Interviewer: What surface of the target does the binder cover?

Designer: The target is a bacterial monooxygenase, possibly one domain of it. The binder, an 86-residue minibinder, lies across a helix, the neighbouring strands and part of the C-terminal tail. All structures and outcomes here are computed, not measured.

Interviewer: The target sequence is MSSTMISGPRRKVALGLMKSEEADVTIEVLEAKYPDVEVHDFGTYWKIEGEGELRVEMDEIAEAIGRPMQLSQWLVIMATFVGRAHAGGDYFLVTSEMSYLEGDEAEAPGPTGS

The starting binder is SMSIEEKFKQKLIILAKERGYKAEINKKDFLVIDFKDYRLLLKPGKDKKTFMAKLFPKKVLDKNSPEAKFLSEIYDILLDFLKKNQ

Structure prediction before any mutation:
Amino acid sequence: MSSTMISGPRRKVALGLMKSEEADVTIEVLEAKYPDVEVHDFGTYWKIEGEGELRVEMDEIAEAIGRPMQLSQWLVIMATFVGRAHAGGDYFLVTSEMSYLEGDEAEAPGPTGS
Amino acid sequence: SMSIEEKFKQKLIILAKERGYKAEINKKDFLVIDFKDYRLLLKPGKDKKTFMAKLFPKKVLDKNSPEAKFLSEIYDILLDFLKKNQ
Repeated sequence: MSSTMISGPRRKVALGLMKSEEADVTIEVLEAKYPDVEVHDFGTYWKIEGEGELRVEMDEIAEAIGRPMQLSQWLVIMATFVGRAHAGGDYFLVTSEMSYLEGDEAEAPGPTGS
Repeated sequence: SMSIEEKFKQKLIILAKERGYKAEINKKDFLVIDFKDYRLLLKPGKDKKTFMAKLFPKKVLDKNSPEAKFLSEIYDILLDFLKKNQ
């Protein structure tokens, strides 16, 4: 892995969170943790852009929001992401590192009308 | 015999149909669930450590709605599948 550096930009990650108290708290936690994140208003959701990674710890969200937070509850507000998602029992992580095998490409059908 | 990934997807299709929602597997092998104003695309990663998911909301999801509870249950099943198959 670390024996060869691959040059090129692998830096942008993004996390789309539907507007909610949980999203507001997550943004506060991420802005404190990653000073260079950018937050953009996409109407129904916030798009949080970072570099390299964005890691959301459920215990940090729970502390900030003042109640317990299970990963599956938090994932309800996760609309989308750019990068590769990793999930453990108590965290969500999106990284800029992509599989070089590229076997898991998604075809996202567009929303049918309004 | 179905693979464990196929069994996982069939379990979610059954769950969706029990709620009156539409669910299918698309040509890219994503599970696609249409539930009211939302469409979810979901696929566990081949490494069983990662997954892909996209939600296409027409409106903000009320966290106390049946749709939010359904989505939470989907994610519970996904996370359990990933943990058990790593």

Each candidate is compared with the baseline, the best design so far. Would the binder with K46N and Y75F outcompete the start?

Designer: No, plausibly it would lose. Binder Y75 rests against S72 and L75 of the target helix, while loop residue K46 only grazes target D104. The candidate has no reliable pose, so I can't say whether the lost hydroxyl or the lost charge matters.

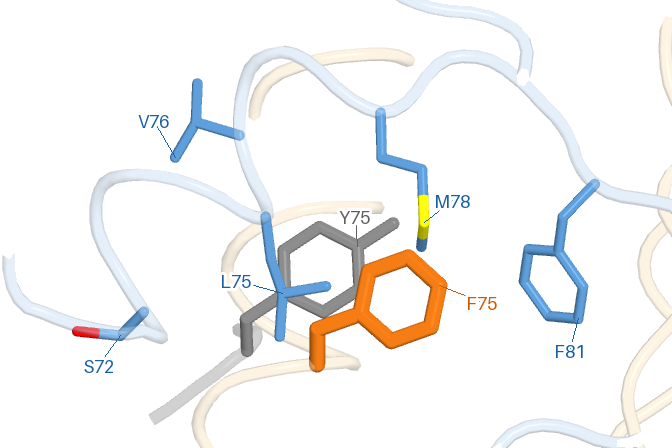
Y75F near target S72, L75 and V76, with the old side chain gray, the new one orange and target residues blue. Throughout, dashed lines are the polar contacts of just the one model drawn; the description keeps to bonds found in a majority of the models.

Interviewer: Is binding lower or higher after F30H and K54Y?

Designer: Much lower, by prediction. On the binder's strands, F30 touches target A106, and K54 skims target A79 and T80. A more polar ring at 30 or a bulky one at 54 may fit poorly, but the new placement is uncertain.

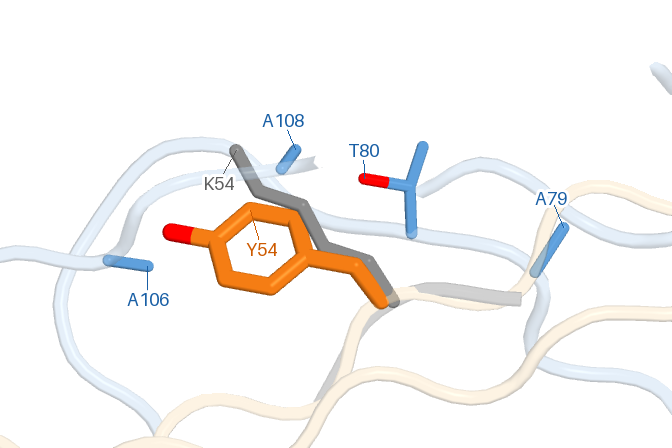
K54Y, laid onto the baseline pose, near target A79 and T80.

Interviewer: What are Y75T and L79K likely to do to binding?

Designer: Likely diminish it greatly. Both sit on the binder's second helix, where L79 nestles against target L71, S72 and L75. No trustworthy pose emerges. I infer that shrinking one side chain and charging the other spoils a greasy patch.

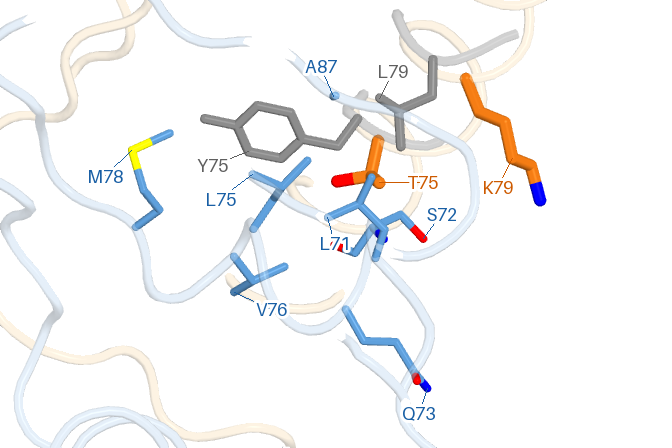
L79K and Y75T, laid onto the baseline pose, near target L71, S72 and L75.

Interviewer: Would A53D with P57K outcompete the baseline?

Designer: No, plausibly it would lose badly. Binder A53, on the fourth strand, lies just within reach of target F81, and P57 in the next loop leans on target M18. Charges may be unwelcome beside these nonpolar residues, though the pose is too doubtful to tell.

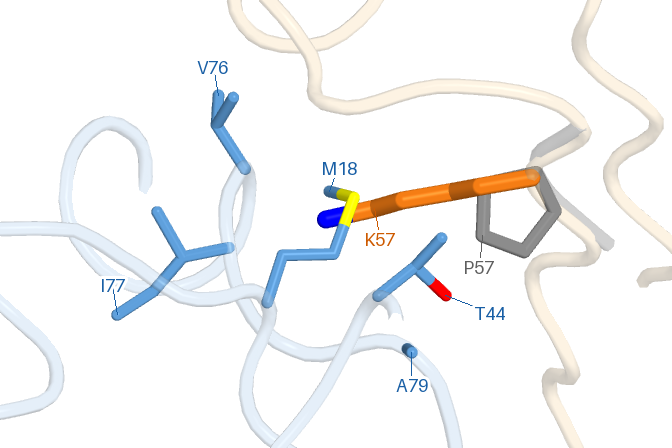
P57K, laid onto the baseline pose, near target M18 and T44.

Interviewer: Is binding lower or higher after F51S and D76E?

Designer: Predicted lower, with no dependable pose. The binder's F51 sits against target A85 and F92, and its D76 hydrogen-bonds to target S72. Serine gives up the ring and glutamate lengthens the acid's reach; either could be responsible.

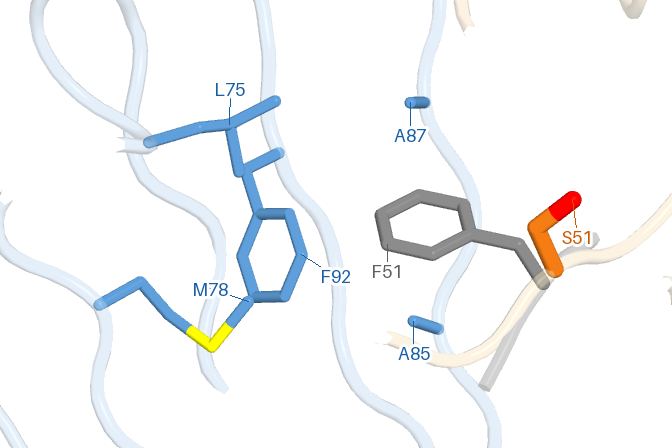
F51S, laid onto the baseline pose, near target A85 and F92.

Interviewer: What are L55I and K63R likely to do?

Designer: Likely nothing, so the baseline stays. At binder strand position 55, isoleucine keeps leucine's contacts with target M18 and A79, including the backbone hydrogen bond to A79. At loop position 63, arginine keeps the salt bridge to target E22 and remains near the like-charged target R67.

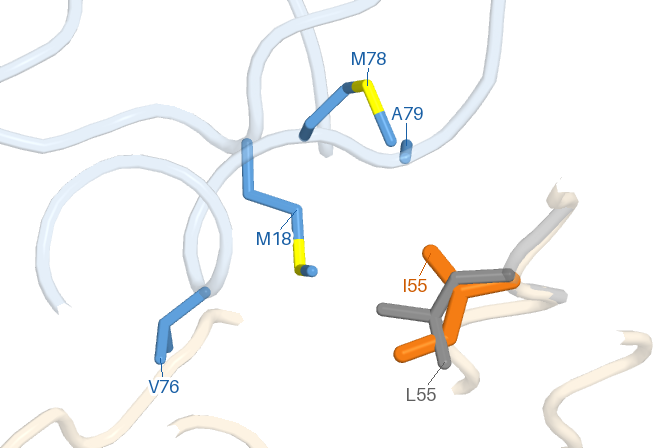
L55I near target M18 and A79.

Interviewer: Would K46T with F51V outcompete the baseline?

Designer: No, plausibly it would fall far behind, and its placement is unresolved. Binder K46 has little contact to lose, whereas F51 covers target A85 and F92. Serine and valine both accompany losses, which suggests a need for bulk at 51, though neither comes alone.

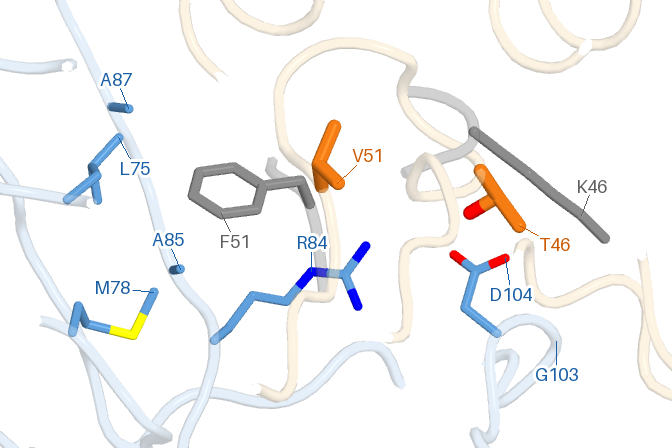
F51V and K46T, laid onto the baseline pose, near target A85, A87 and D104.

Interviewer: Is binding lower or higher after L12A and S72M?

Designer: Predicted higher, and this becomes the baseline. Binder position 12, in the first helix, has no stable target contact either way. On the second helix, serine 72 hardly reaches the target's S72, Q73 and V76, while methionine settles against them, perhaps filling a gap. Binder A53 also gains target F81, and Y75 loses target S72. The mutations come together, so credit is uncertain.

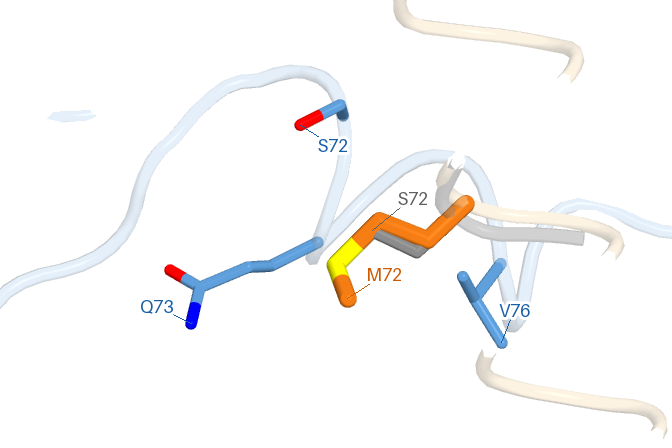
S72M near target S72, Q73 and V76.

Interviewer: What are K54A and L79A likely to do?

Designer: Likely weaken binding sharply. Binder position 54 stays marginal, but alanine at 79 gives up target S72 and L75 and only brushes target L71. The pose moves, with binder Y75 gaining target S72 and V76 and A53 leaving target F81. The missing leucine bulk seems the likelier cause.

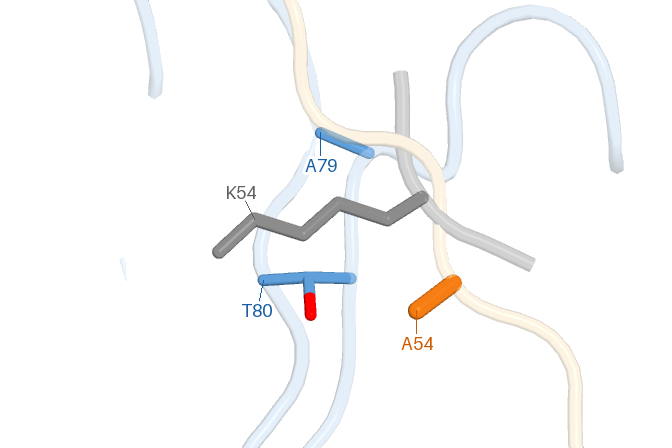
K54A near target A79 and T80.

Interviewer: Would M52Y with D76N outcompete the baseline?

Designer: Yes, plausibly by a wide margin, and both carry forward. Binder M52, on the fourth strand, only grazes target F81 by now; tyrosine reaches target L101, a good partner for a ring. N76 keeps the hydrogen bond to target S72 without the charge. Binder K58 gains a backbone hydrogen bond to target T44 and contacts with Y45 and A79, while binder A53, L55 and V60 lose some packing. The gain may belong to this whole rearrangement.

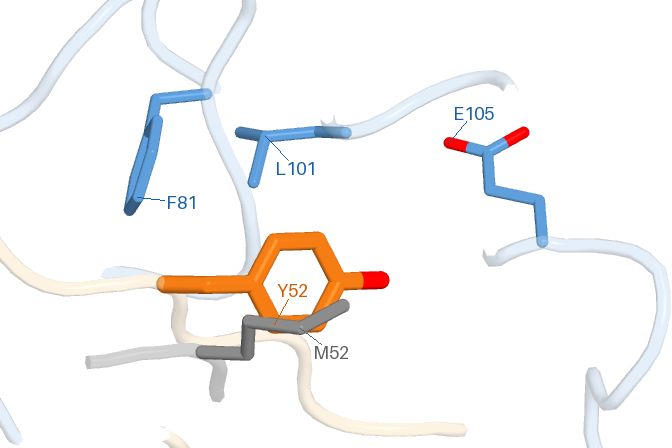
M52Y near target F81 and L101.

Interviewer: Is binding lower or higher after K28R and K59H?

Designer: Predicted far lower. The contacts don't explain it. Where binder K28 skims the target's tail, arginine adds a hydrogen bond to the G103 backbone and a salt bridge to D104. H59, also in a loop, still touches target T44, and binder L61 gains target M18.

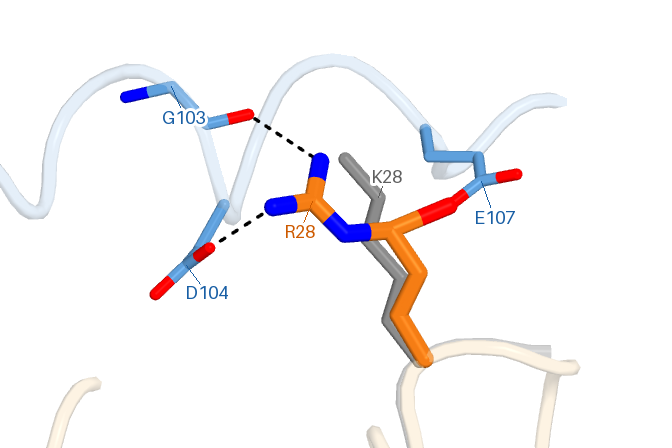
K28R near target G103, D104 and E107.

Interviewer: What are N76E and L79M likely to do?

Designer: Likely reduce binding severely. Binder E76 touches target S72 but loses the hydrogen bond. M79 keeps target L71 but trades S72 and L75 for A87. The pose shifts and binder K58 loses its hold, though L55 regains target A79. Longer side chains may push the helices out of register.

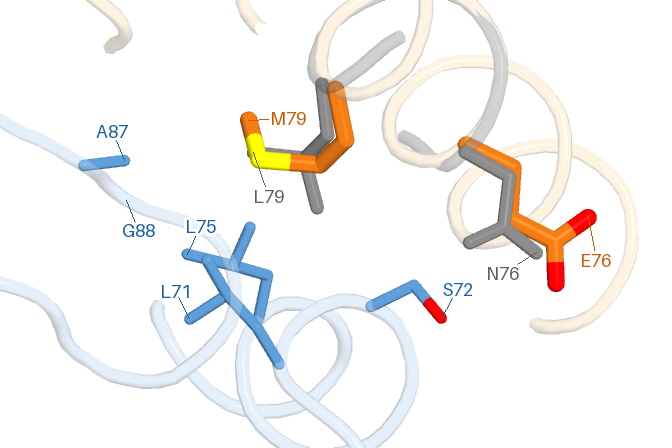
L79M and N76E near target L71, S72, L75 and A87.

Interviewer: Would A68R with L71V outcompete the baseline?

Designer: No, plausibly it would lose heavily, without a credible pose. On the binder's second helix, L71 meets target V76 and A68 lies at its fringe. Arginine could crowd that spot, or valine could fall short.

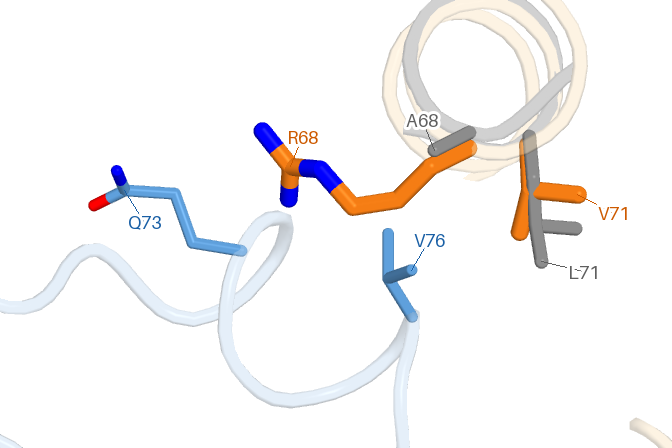
A68R and L71V, laid onto the baseline pose, near target Q73 and V76.

Interviewer: Is binding lower or higher after F30I and N76F?

Designer: Much lower in the prediction, and the arrangement is unclear. Binder F30 now only brushes target D104, while N76 hydrogen-bonds to target S72. Phenylalanine cannot make that bond, which may matter more.

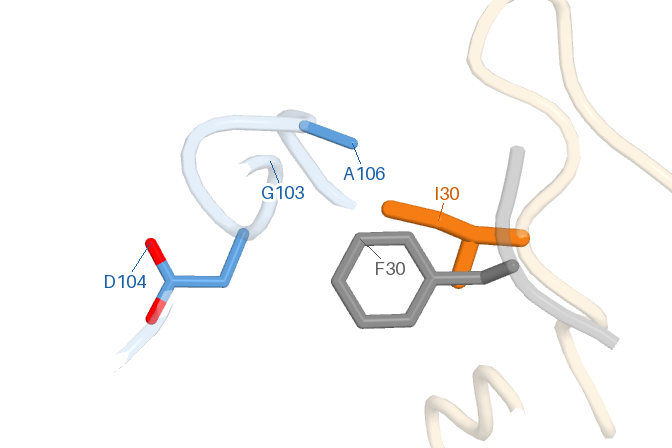
F30I near target G103, D104 and A106.

Interviewer: What are L41I and L79F likely to do?

Designer: Likely diminish binding a great deal. Binder L41, on the third strand, has no lasting target contact here, whereas L79 fits against target L71, S72 and L75. The new pose is unreliable. With lysine, alanine, methionine and phenylalanine all in losing pairs, I suspect position 79 needs leucine's shape as well as its greasiness.

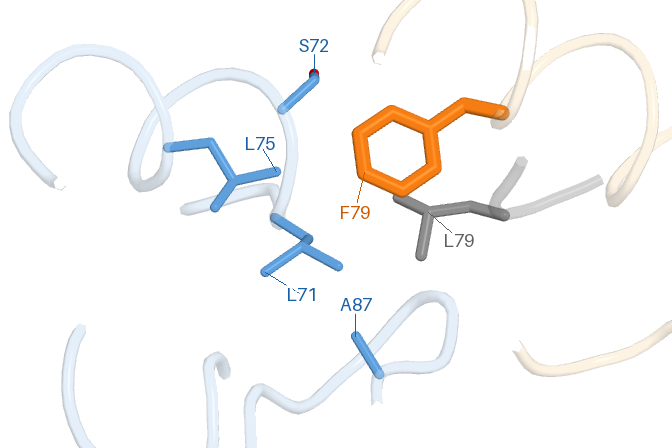
L79F near target L71, S72 and L75.

Interviewer: Would Y52R with K59P outcompete the baseline?

Designer: No, plausibly it would trail by a long way. Binder R52 finds no steady partner where tyrosine had target L101, and P59 loosens the contact with target T44. The pose moves and binder K54 leaves target T80. Losing the ring or stiffening the loop could each contribute.

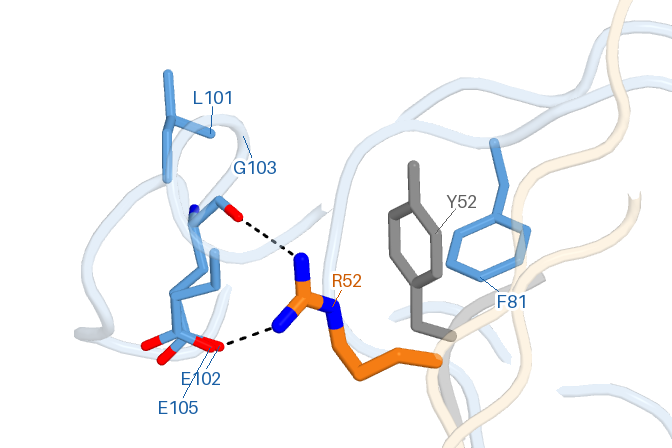
Y52R near target F81 and L101.

Interviewer: Is binding lower or higher after E18K and K49N?

Designer: Predicted higher, giving a new baseline. Binder position 18, in the first helix, stays clear of the target. Loop residue K49 only skims target A85 to A87, whereas N49 makes a backbone-to-backbone hydrogen bond with A87, though binder T50 loses target A85. Asparagine may favor a suitable loop shape, but the charge reversal at 18 could also help.

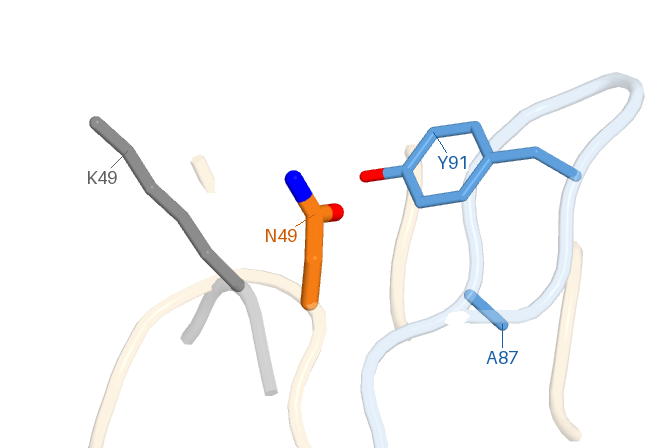
K49N near target A87 and Y91.

Interviewer: What are T50Y and M72W likely to do?

Designer: Likely cut binding substantially. Binder Y50 keeps target R84 but loses H86. W72 retains methionine's contacts and adds a hydrogen bond to target S72. Yet the pose shifts: binder K28 and R39 gain contacts on the tail, while binder K59 and L71 leave target T44 and V76. The rings may be too bulky.

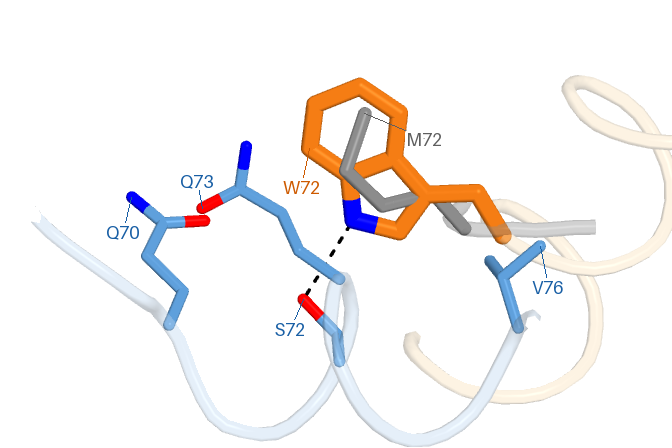
M72W near target S72, Q73 and V76.

Interviewer: Would K48A with L71F outcompete the baseline?

Designer: No, plausibly it would do far worse. The binder's loop loses a faint touch on target H86, F71 still meets target V76, and binder K59 leaves target T44. Such small changes don't account for the size of the drop.

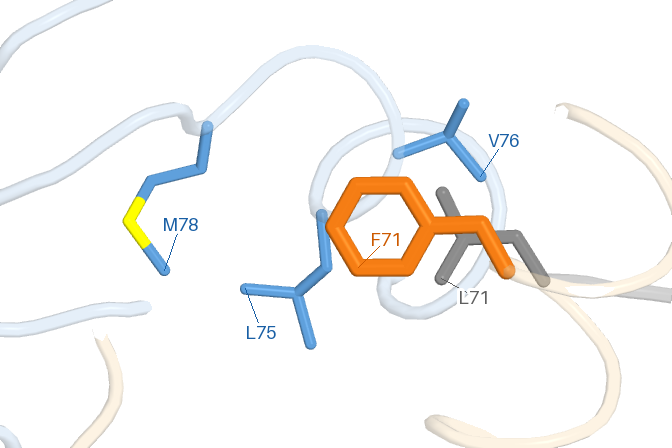
L71F near target L75, V76 and M78.

Interviewer: Which design comes out best overall?

Designer: The one carrying L12A, E18K, K49N, M52Y, S72M and D76N. It is predicted to bind far better than the start, with a confidently modelled interface.

Its sequence is SMSIEEKFKQKAIILAKKRGYKAEINKKDFLVIDFKDYRLLLKPGKDKNTFYAKLFPKKVLDKNSPEAKFLMEIYNILLDFLKKNQ

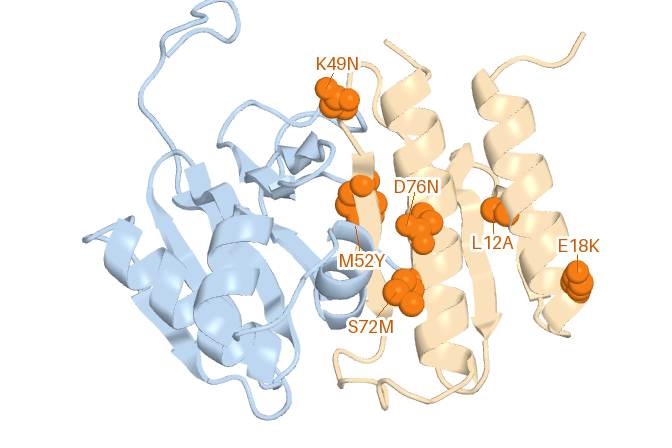
The whole final complex, target pale blue and binder pale orange, with side chains that differ from the start as orange spheres.

Interviewer: So what does this target want from a binder?

Designer: Against the target's helix, the predictions favor a close, mostly nonpolar face: binder L71, M72, Y75 and L79, with a short polar N76 bonding to target S72. Along its strands, they favor backbone hydrogen bonds from binder N49, F51 and L55 to target A87, A85 and A79, and from K58 to target T44. Aromatics look suitable at binder 51, against target F92, and at 52, although that tyrosine's contact with L101 is not among the firm ones in the final design. Binder D47 and K63 add salt bridges to target R84 and E22, and positions 55 and 63 tolerate conservative swaps.

The predictions argue against replacing binder L71 or L79, shrinking F51, or putting longer side chains at 76. Extra contacts with the target's tail are no assurance of a gain. Since every mutation comes in a pair, each of these preferences remains an inference.